Q: A glutamate on a loop of the bacterial CRISPR-associated protein Csx3 has both chains of an antibody Fv gathered around it. How do replacements in the antibody affect this interface?

The target is: MNSYKVTLGQEEDGSSLLKLAFGEPASNGEIVVDAVTAIHALDLKGGRLIRINGPASLPVAVAISHEVGHKYGVVAVWDPKIGKYVVAISHDPDLRIGDLID

The starting Fv is: VH: QVQLQESGPGLVKPSETLSLTCTVSGGSISSSSDYWGWIRQPPGKGLEWIGSIYSNGNTSYNPSLKSRVTISVDTSKNQFSLKMNSMTAADTAVYYCARKEWVRDDSRGRVFYSVFQYWGQGTLVTVSS VL: QSALTQPPSVSGAPGQRVAISCTGSSANSGAISSVHWYQQLPRTAPKLLIYGGDIRPSGVPDRFSGSQSGTSASLVITGLQPEDEADYFCQSTDSFLSALVFGTGTKVTVL

Structure prediction before any mutation:
Amino acid sequence: MNSYKVTLGQEEDGSSLLKLAFGEPASNGEIVVDAVTAIHALDLKGGRLIRINGPASLPVAVAISHEVGHKYGVVAVWDPKIGKYVVAISHDPDLRIGDLID
Amino acid sequence: QVQLQESGPGLVKPSETLSLTCTVSGGSISSSSDYWGWIRQPPGKGLEWIGSIYSNGNTSYNPSLKSRVTISVDTSKNQFSLKMNSMTAADTAVYYCARKEWVRDDSRGRVFYSVFQYWGQGTLVTVSS
Amino acid sequence: QSALTQPPSVSGAPGQRVAISCTGSSANSGAISSVHWYQQLPRTAPKLLIYGGDIRPSGVPDRFSGSQSGTSASLVITGLQPEDEADYFCQSTDSFLSALVFGTGTKVTVL
């Protein structure tokens, strides 16, 4: 049963890309569990920057952020209205929360 | 000031493997938050991105070349390298190494762009039998 | 296969205006993000000229300007000078291929 899909790609600059998508219809509680399970299966190695792009409810976004936030120096999330990634988490002194990344 | 210099053979026989090294000076690959790339240019033609590498060994490759390209980094020598298998005459080009760095525009809310700011001088590689 | 199409050449007399287009393929849907421009003088490495569609780095003359809308971008040179004779390349990313793409290149000739 797969209500939520998380796949790991790589951007041309070598940063990680999490691609998010809804799967089969399910309750938000089930979707959050499936999202965490999918992230654990990726065995993320960490790095300087991870980009996140795709649809997520607030509970899913919080769960994903918890799973990646300590493994990457910067976590940036796609904002389709701006057309940029917004820095949501930063351990990097040069990149601030709210900074935009192309 | 960061400087990049390509080194390696200028002549490669068909079907053989190209091996190039980029030596970085005036900065450190291991302490950099940037990406290090290889770009080529056939004589009289345009630029083609080959791939890039981060200091931890993470790579990104041009999908059209990925099957025969390997990029590696040696942080102890402050170098990164290109290996390209199965060379043909179509691979004759000037090969550049470059630093892909983040530049910041503050006029519209601190926006970061990844650009090739520093380039080596380029080295011509000819594939000829 | 990624494509950013540019005219092969443009020309103008000193003091004139030239424009170089850079057009992405719509076949890749969402393929063209911010466009950067590089100037390549004869027998030299490329040099960053414009980034983010319209931003001029320090040291680039204000006669160079860029714009971007949709899948197209443009580089404009006003007050054309003899030293502007060079090859010009646009560059963007293809997010579906996770690939960095250069345009086909434009030779600017100063008459």

A: That glutamate is the target's E12, paired with heavy-chain K100. All structures here, and all verdicts on whether binding strengthens, weakens or holds, are computed rather than measured. Numbering runs sequentially along each chain, and residues without a chain name belong to the target.

Q: What about heavy-chain S to Q at position 33, T to Y at 59 and W to L at 102? The serine, in CDR-H1, hydrogen-bonds to R48; the threonine's backbone, in CDR-H2, bonds to Q10; the tryptophan, in CDR-H3, rests against L49, L95 and I101.

A: The mutant ranks about level, so the start remains the current lead. The glutamine keeps a backbone bond to R48, but the Q10 bond and most of the tryptophan's packing go. A new salt bridge from heavy-chain D34 to R48 may compensate.

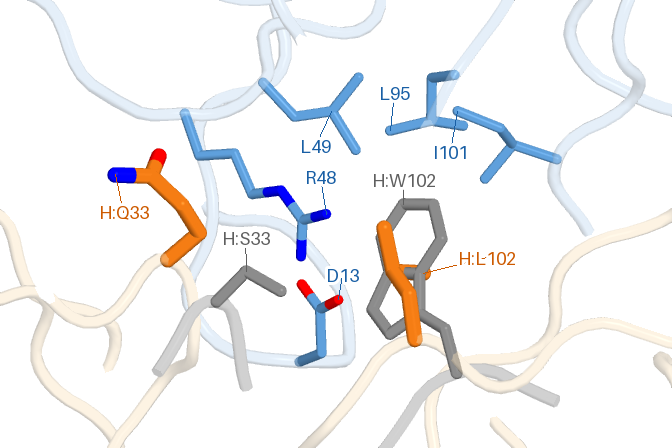
Heavy-chain W to L at 102 and S to Q at 33 near R48, L95 and I101, with old side chains gray, new ones orange and target residues blue. Dashes in these pictures mark polar contacts in a single prediction; a bond that most other predictions lack is treated as absent in the text.

Q: Take heavy-chain S to G at position 60 and G to D at 109, with light-chain S to G at 34. The first serine bonds to the E11 and E12 backbone, the glycine grazes L100, and the CDR-L1 serine bonds to K84 and D102.

A: Predicted affinity falls sharply, and no reliable binding arrangement emerges. Removing both hydroxyls and adding negative charge near an acidic surface could each contribute.

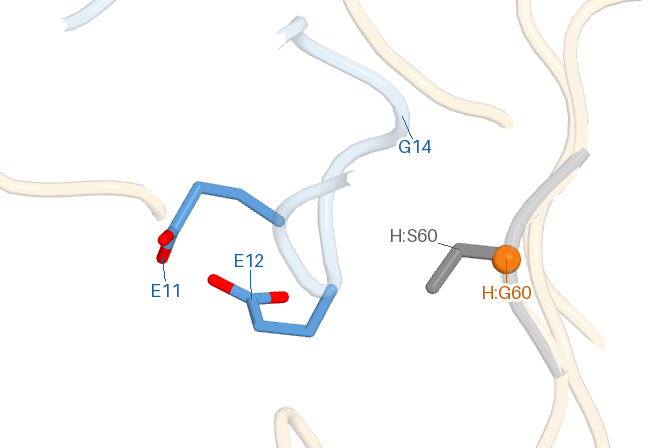
Heavy-chain S to G at 60, beside E11 and E12.

Q: And heavy-chain Y to H at position 54, R to Y at 108 and Y to L at 113? The tyrosines lie against R48 and D102 respectively; the arginine has no stable contact.

A: This is a far poorer predicted binder, with an uncertain placement. Losing the broad tyrosine rings is a possible cause.

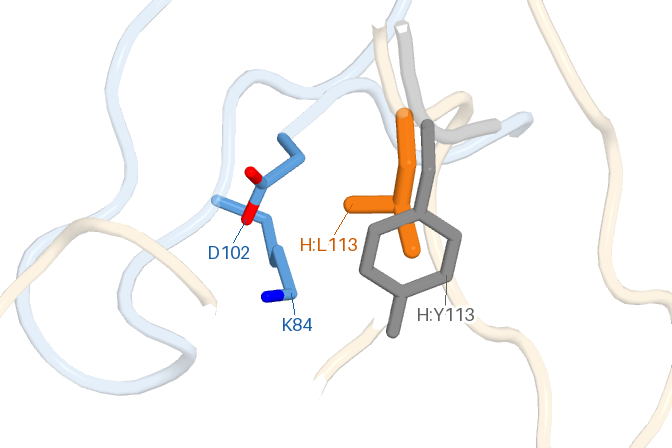
Heavy-chain Y to L at 113, near K84 and D102.

Q: Consider heavy-chain S to R at position 33, K to R at 100 and S to V at 114. These currently bond to R48, pair with E12 and brush D13, respectively.

A: The predicted effect is positive, and this becomes the current lead. Heavy-chain R33 forms a salt bridge with D94, heavy-chain R100 keeps the one with E12, and the valine makes no lasting contact. Heavy-chain S32 takes over the backbone bond to R48. The extra charge pair plausibly helps, though no replacement is isolated.

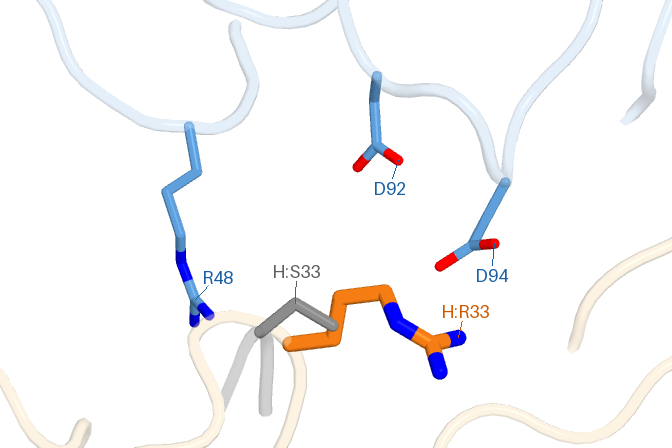
Heavy-chain S to R at 33, with R48, D92 and D94.

Q: What of heavy-chain S to T at position 32, Y to S at 54 and T to S at 59? Positions 32 and 59 make backbone bonds to R48 and Q10, while the tyrosine now covers D13 and G14.

A: The mutant ranks much lower. All three new residues only skim the target, so the lost bonds and ring contact probably matter.

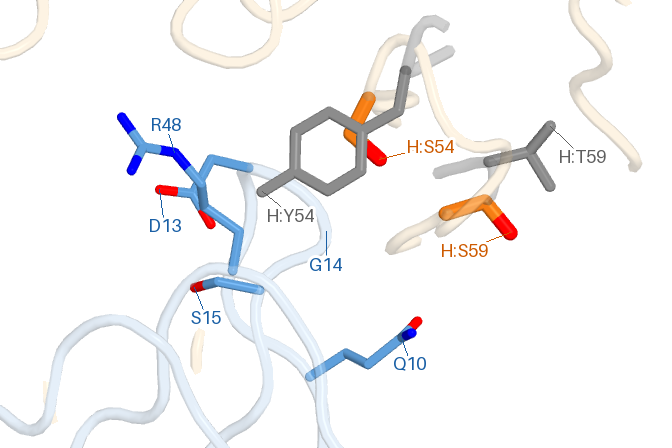
Heavy-chain Y to S at 54 and T to S at 59, near Q10, D13 and G14.

Q: Suppose the heavy chain takes S to E at position 32, R to K at 110 and V to L at 111. The serine bonds to R48. In CDR-H3, the arginine pairs with D99 and bonds to the D94 and L100 backbone, and the valine meets K84 and L100.

A: The predicted effect is strongly negative, with no dependable model of the complex. Lysine keeps the charge but may not reproduce arginine's spread of hydrogen bonds; the other replacements could also be responsible.

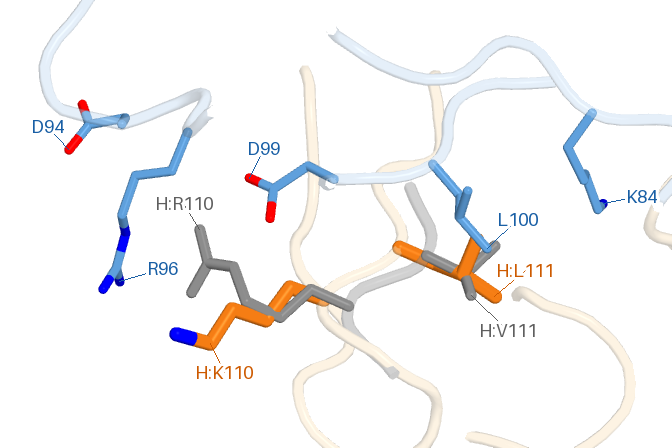
Heavy-chain R to K at 110 and V to L at 111, near K84, D99 and L100.

Q: How about heavy-chain D to Y at position 34, W to Y at 102 and F to L at 112? The aspartate has no regular partner, the tryptophan touches L49 and I101, and the phenylalanine touches L95 and D99 while its backbone bonds to L100 and D102.

A: Predicted affinity rises greatly, making this the current lead. Heavy-chain Y34 brushes R48, heavy-chain Y102 lies against R48 and L95, and heavy-chain L112 meets D99 and I101, keeping the L100 bond. Smaller side chains may let CDR-H3 settle better, and dropping a negative charge may suit this acidic site.

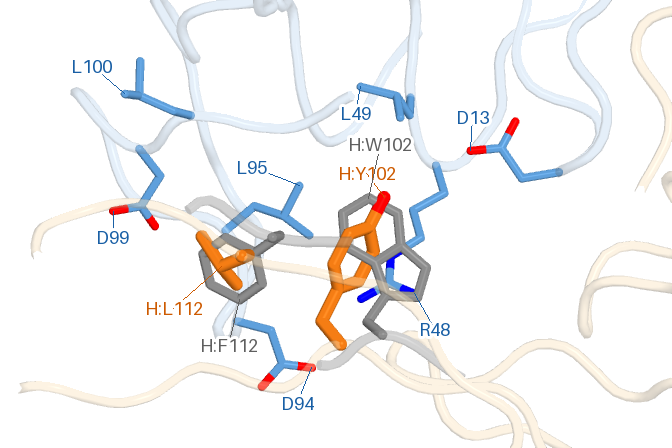
Heavy-chain F to L at 112 and W to Y at 102, near R48, L95 and D99.

Q: Try heavy-chain Y to W at position 54 and R to E at 104, with light-chain S to H at 33. The tyrosine is back against R48, the arginine pairs with D99 and bonds to the D94 backbone, and the serine touches D102.

A: It ranks far lower. The antibody shifts, and none of the new residues holds a contact. Glutamate facing D99 would be expected to repel it.

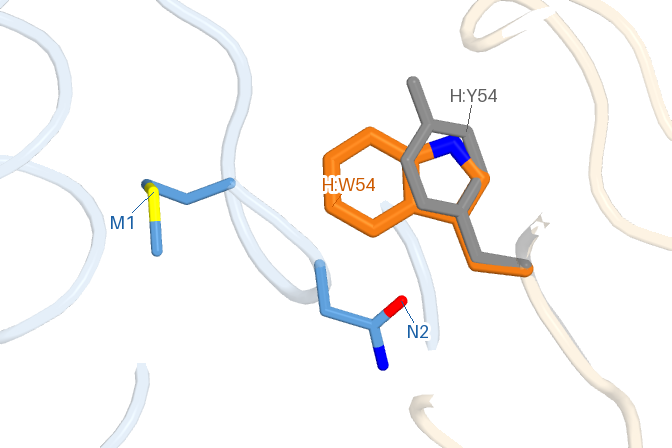
Heavy-chain Y to W at 54, with the target's M1 and N2.

Q: What happens with heavy-chain Y to F at position 54, Y to N at 102 and R to N at 104? Both tyrosines touch R48, the second also L95, and the arginine pairs with D99.

A: The result is a much poorer predicted binder whose position is unresolved. Asparagine supplies neither a broad ring nor a positive charge, which may explain it.

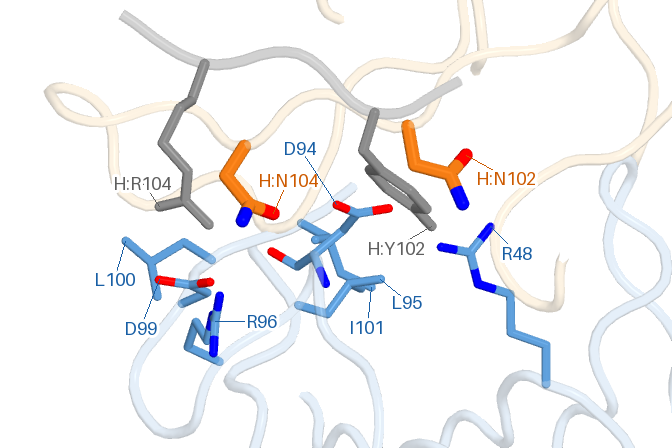
Heavy-chain Y to N at 102 and R to N at 104, near R48, L95 and D99.

Q: And heavy-chain N to Y at position 56, R to G at 100 and Y to E at 102? The asparagine grazes G47, the arginine pairs with E12, and the tyrosine spans R48 and L95.

A: Predicted affinity falls steeply, and the docking is unreliable. Glycine cannot pair with E12, and glutamate probably sits badly between greasy L95 and acidic D94.

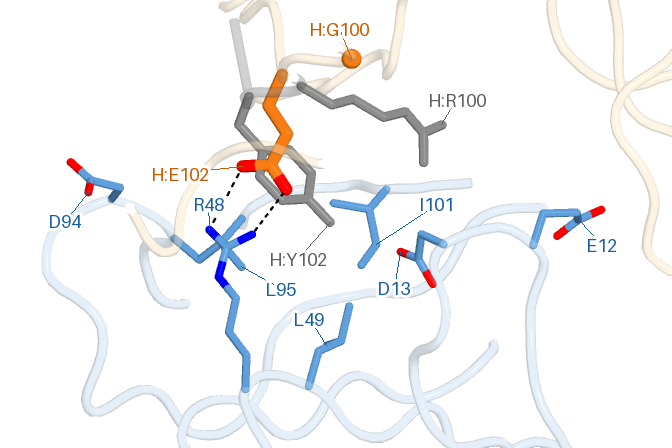
Heavy-chain Y to E at 102 and R to G at 100, near E12, D94 and L95.

Q: Consider heavy-chain R to G at position 33 and L to Y at 112, with light-chain A to P at 99. The arginine engages R48, P93 and D94; the leucine, D99 through I101; the CDR-L3 alanine just reaches E12.

A: The mutant ranks far lower, without a trustworthy placement. Losing the D94 pair may hurt, but the cause is unclear: the start lacks that pair and also has a ring at heavy-chain 112.

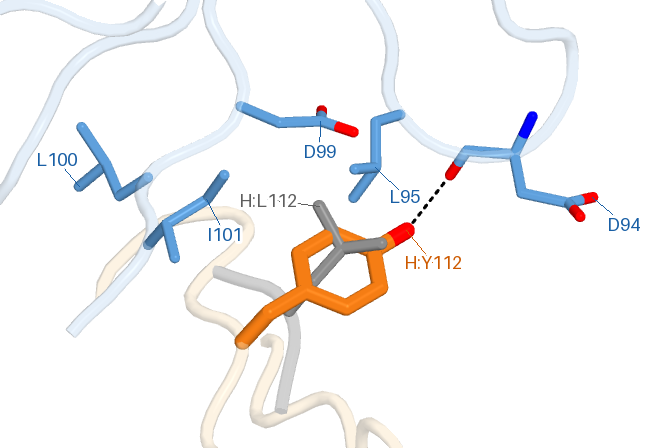
Heavy-chain L to Y at 112, near L95, D99 and I101.

Q: What about heavy-chain S to W at position 60, R to K at 100 and R to T at 104? The serine bonds to the E12 backbone, and the arginines pair with E12 and D99.

A: The predicted effect is heavily negative. Tryptophan spreads over Q10, E12, D13 and G14, but both salt bridges vanish, which likely outweighs the added surface. Lysine pairs with E12 in the start, so the bulky tryptophan may be interfering here.

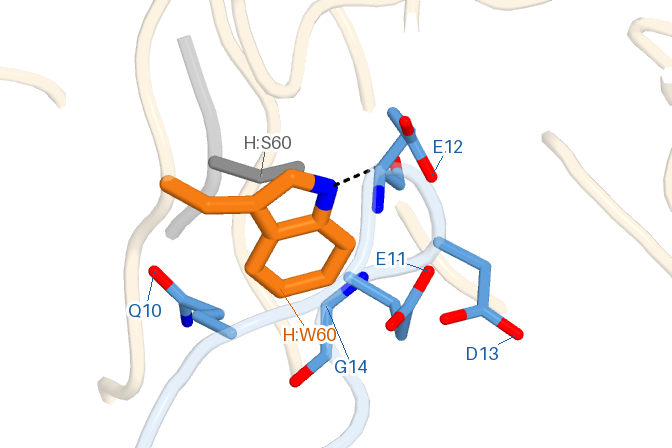
Heavy-chain S to W at 60, beside Q10 through G14.

Q: Take heavy-chain V to L at position 111 and Y to W at 113, with light-chain S to A at 34. The valine meets K84 and L100, the tyrosine skims K84 and D102, and the serine bonds to D102.

A: This is a far poorer predicted binder. Leucine loses K84, tryptophan adds no contact, and alanine cannot bond to D102. Both mutants with leucine at heavy-chain 111 fare badly, hinting at a preference for valine.

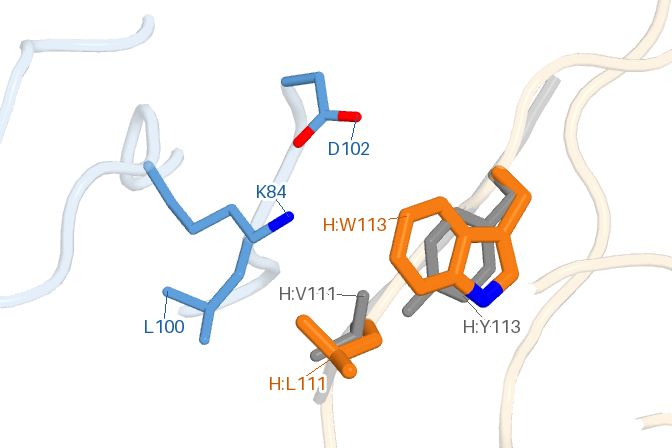
Heavy-chain V to L at 111 and Y to W at 113, near K84, L100 and D102.

Q: How about heavy-chain L to I at position 112 and V to L at 114, with light-chain S to T at 34? The leucine touches D99 and I101 and bonds to L100, the valine is unengaged, and the serine bonds to D102.

A: The mutant ranks higher and becomes the current lead. Isoleucine meets L95 and retains the L100 bond, the longer leucine reaches D13, and threonine's hydroxyl preserves the D102 bond. Closer packing with these bonds intact is the likely benefit.

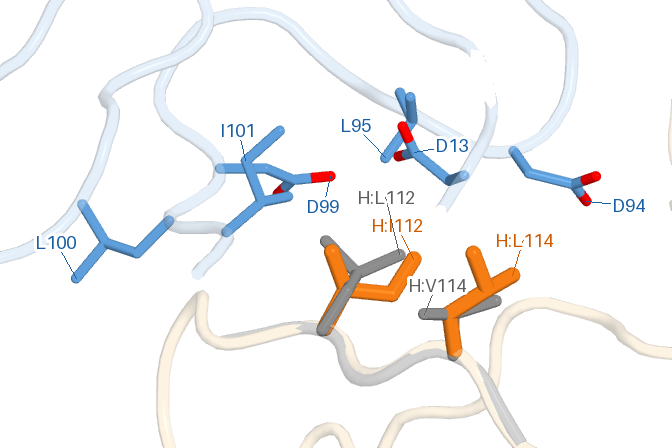
Heavy-chain L to I at 112 and V to L at 114, near D13, L95 and L100.

Q: Which design is best overall?

A: That lead, which ranks far above the start and has a confidently predicted interface. It carries heavy-chain R33, Y34, R100, Y102, I112 and L114, plus light-chain T34.

Its sequence is: VH: QVQLQESGPGLVKPSETLSLTCTVSGGSISSSRYYWGWIRQPPGKGLEWIGSIYSNGNTSYNPSLKSRVTISVDTSKNQFSLKMNSMTAADTAVYYCARREYVRDDSRGRVIYLVFQYWGQGTLVTVSS VL: QSALTQPPSVSGAPGQRVAISCTGSSANSGAISTVHWYQQLPRTAPKLLIYGGDIRPSGVPDRFSGSQSGTSASLVITGLQPEDEADYFCQSTDSFLSALVFGTGTKVTVL

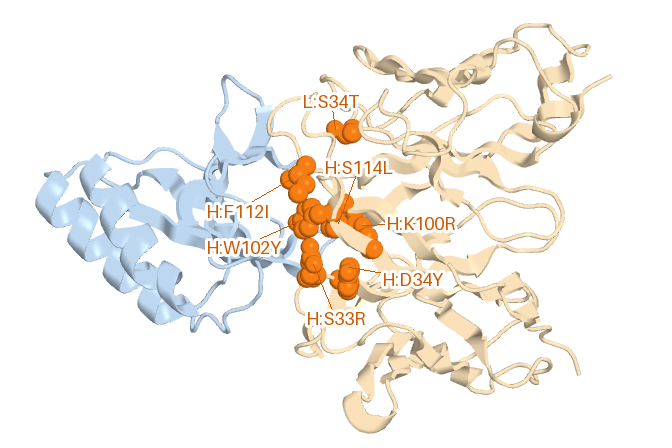
The whole final complex, target pale blue and binder pale orange, with side chains that differ from the start as orange spheres.

Q: What does this target want from a binder?

A: The predictions favor positive charges facing its acids: heavy-chain R33 at D94, R100 at E12, and R104 and R110 at D99. They favor heavy-chain tyrosines at 54 and 102 against R48, and compact hydrophobic side chains at heavy-chain 111 and 112, beside L100 and L95, with backbone bonds from 110 and 112 to L100. Small hydroxyl-bearing residues suit heavy-chain 60, by E12, and light-chain 34, by D102.

They disfavor removing those charges or hydroxyls, adding acids to CDR-H3, and extra bulk at heavy-chain 60 or 111. Because replacements always come in groups, each single-position preference remains an inference.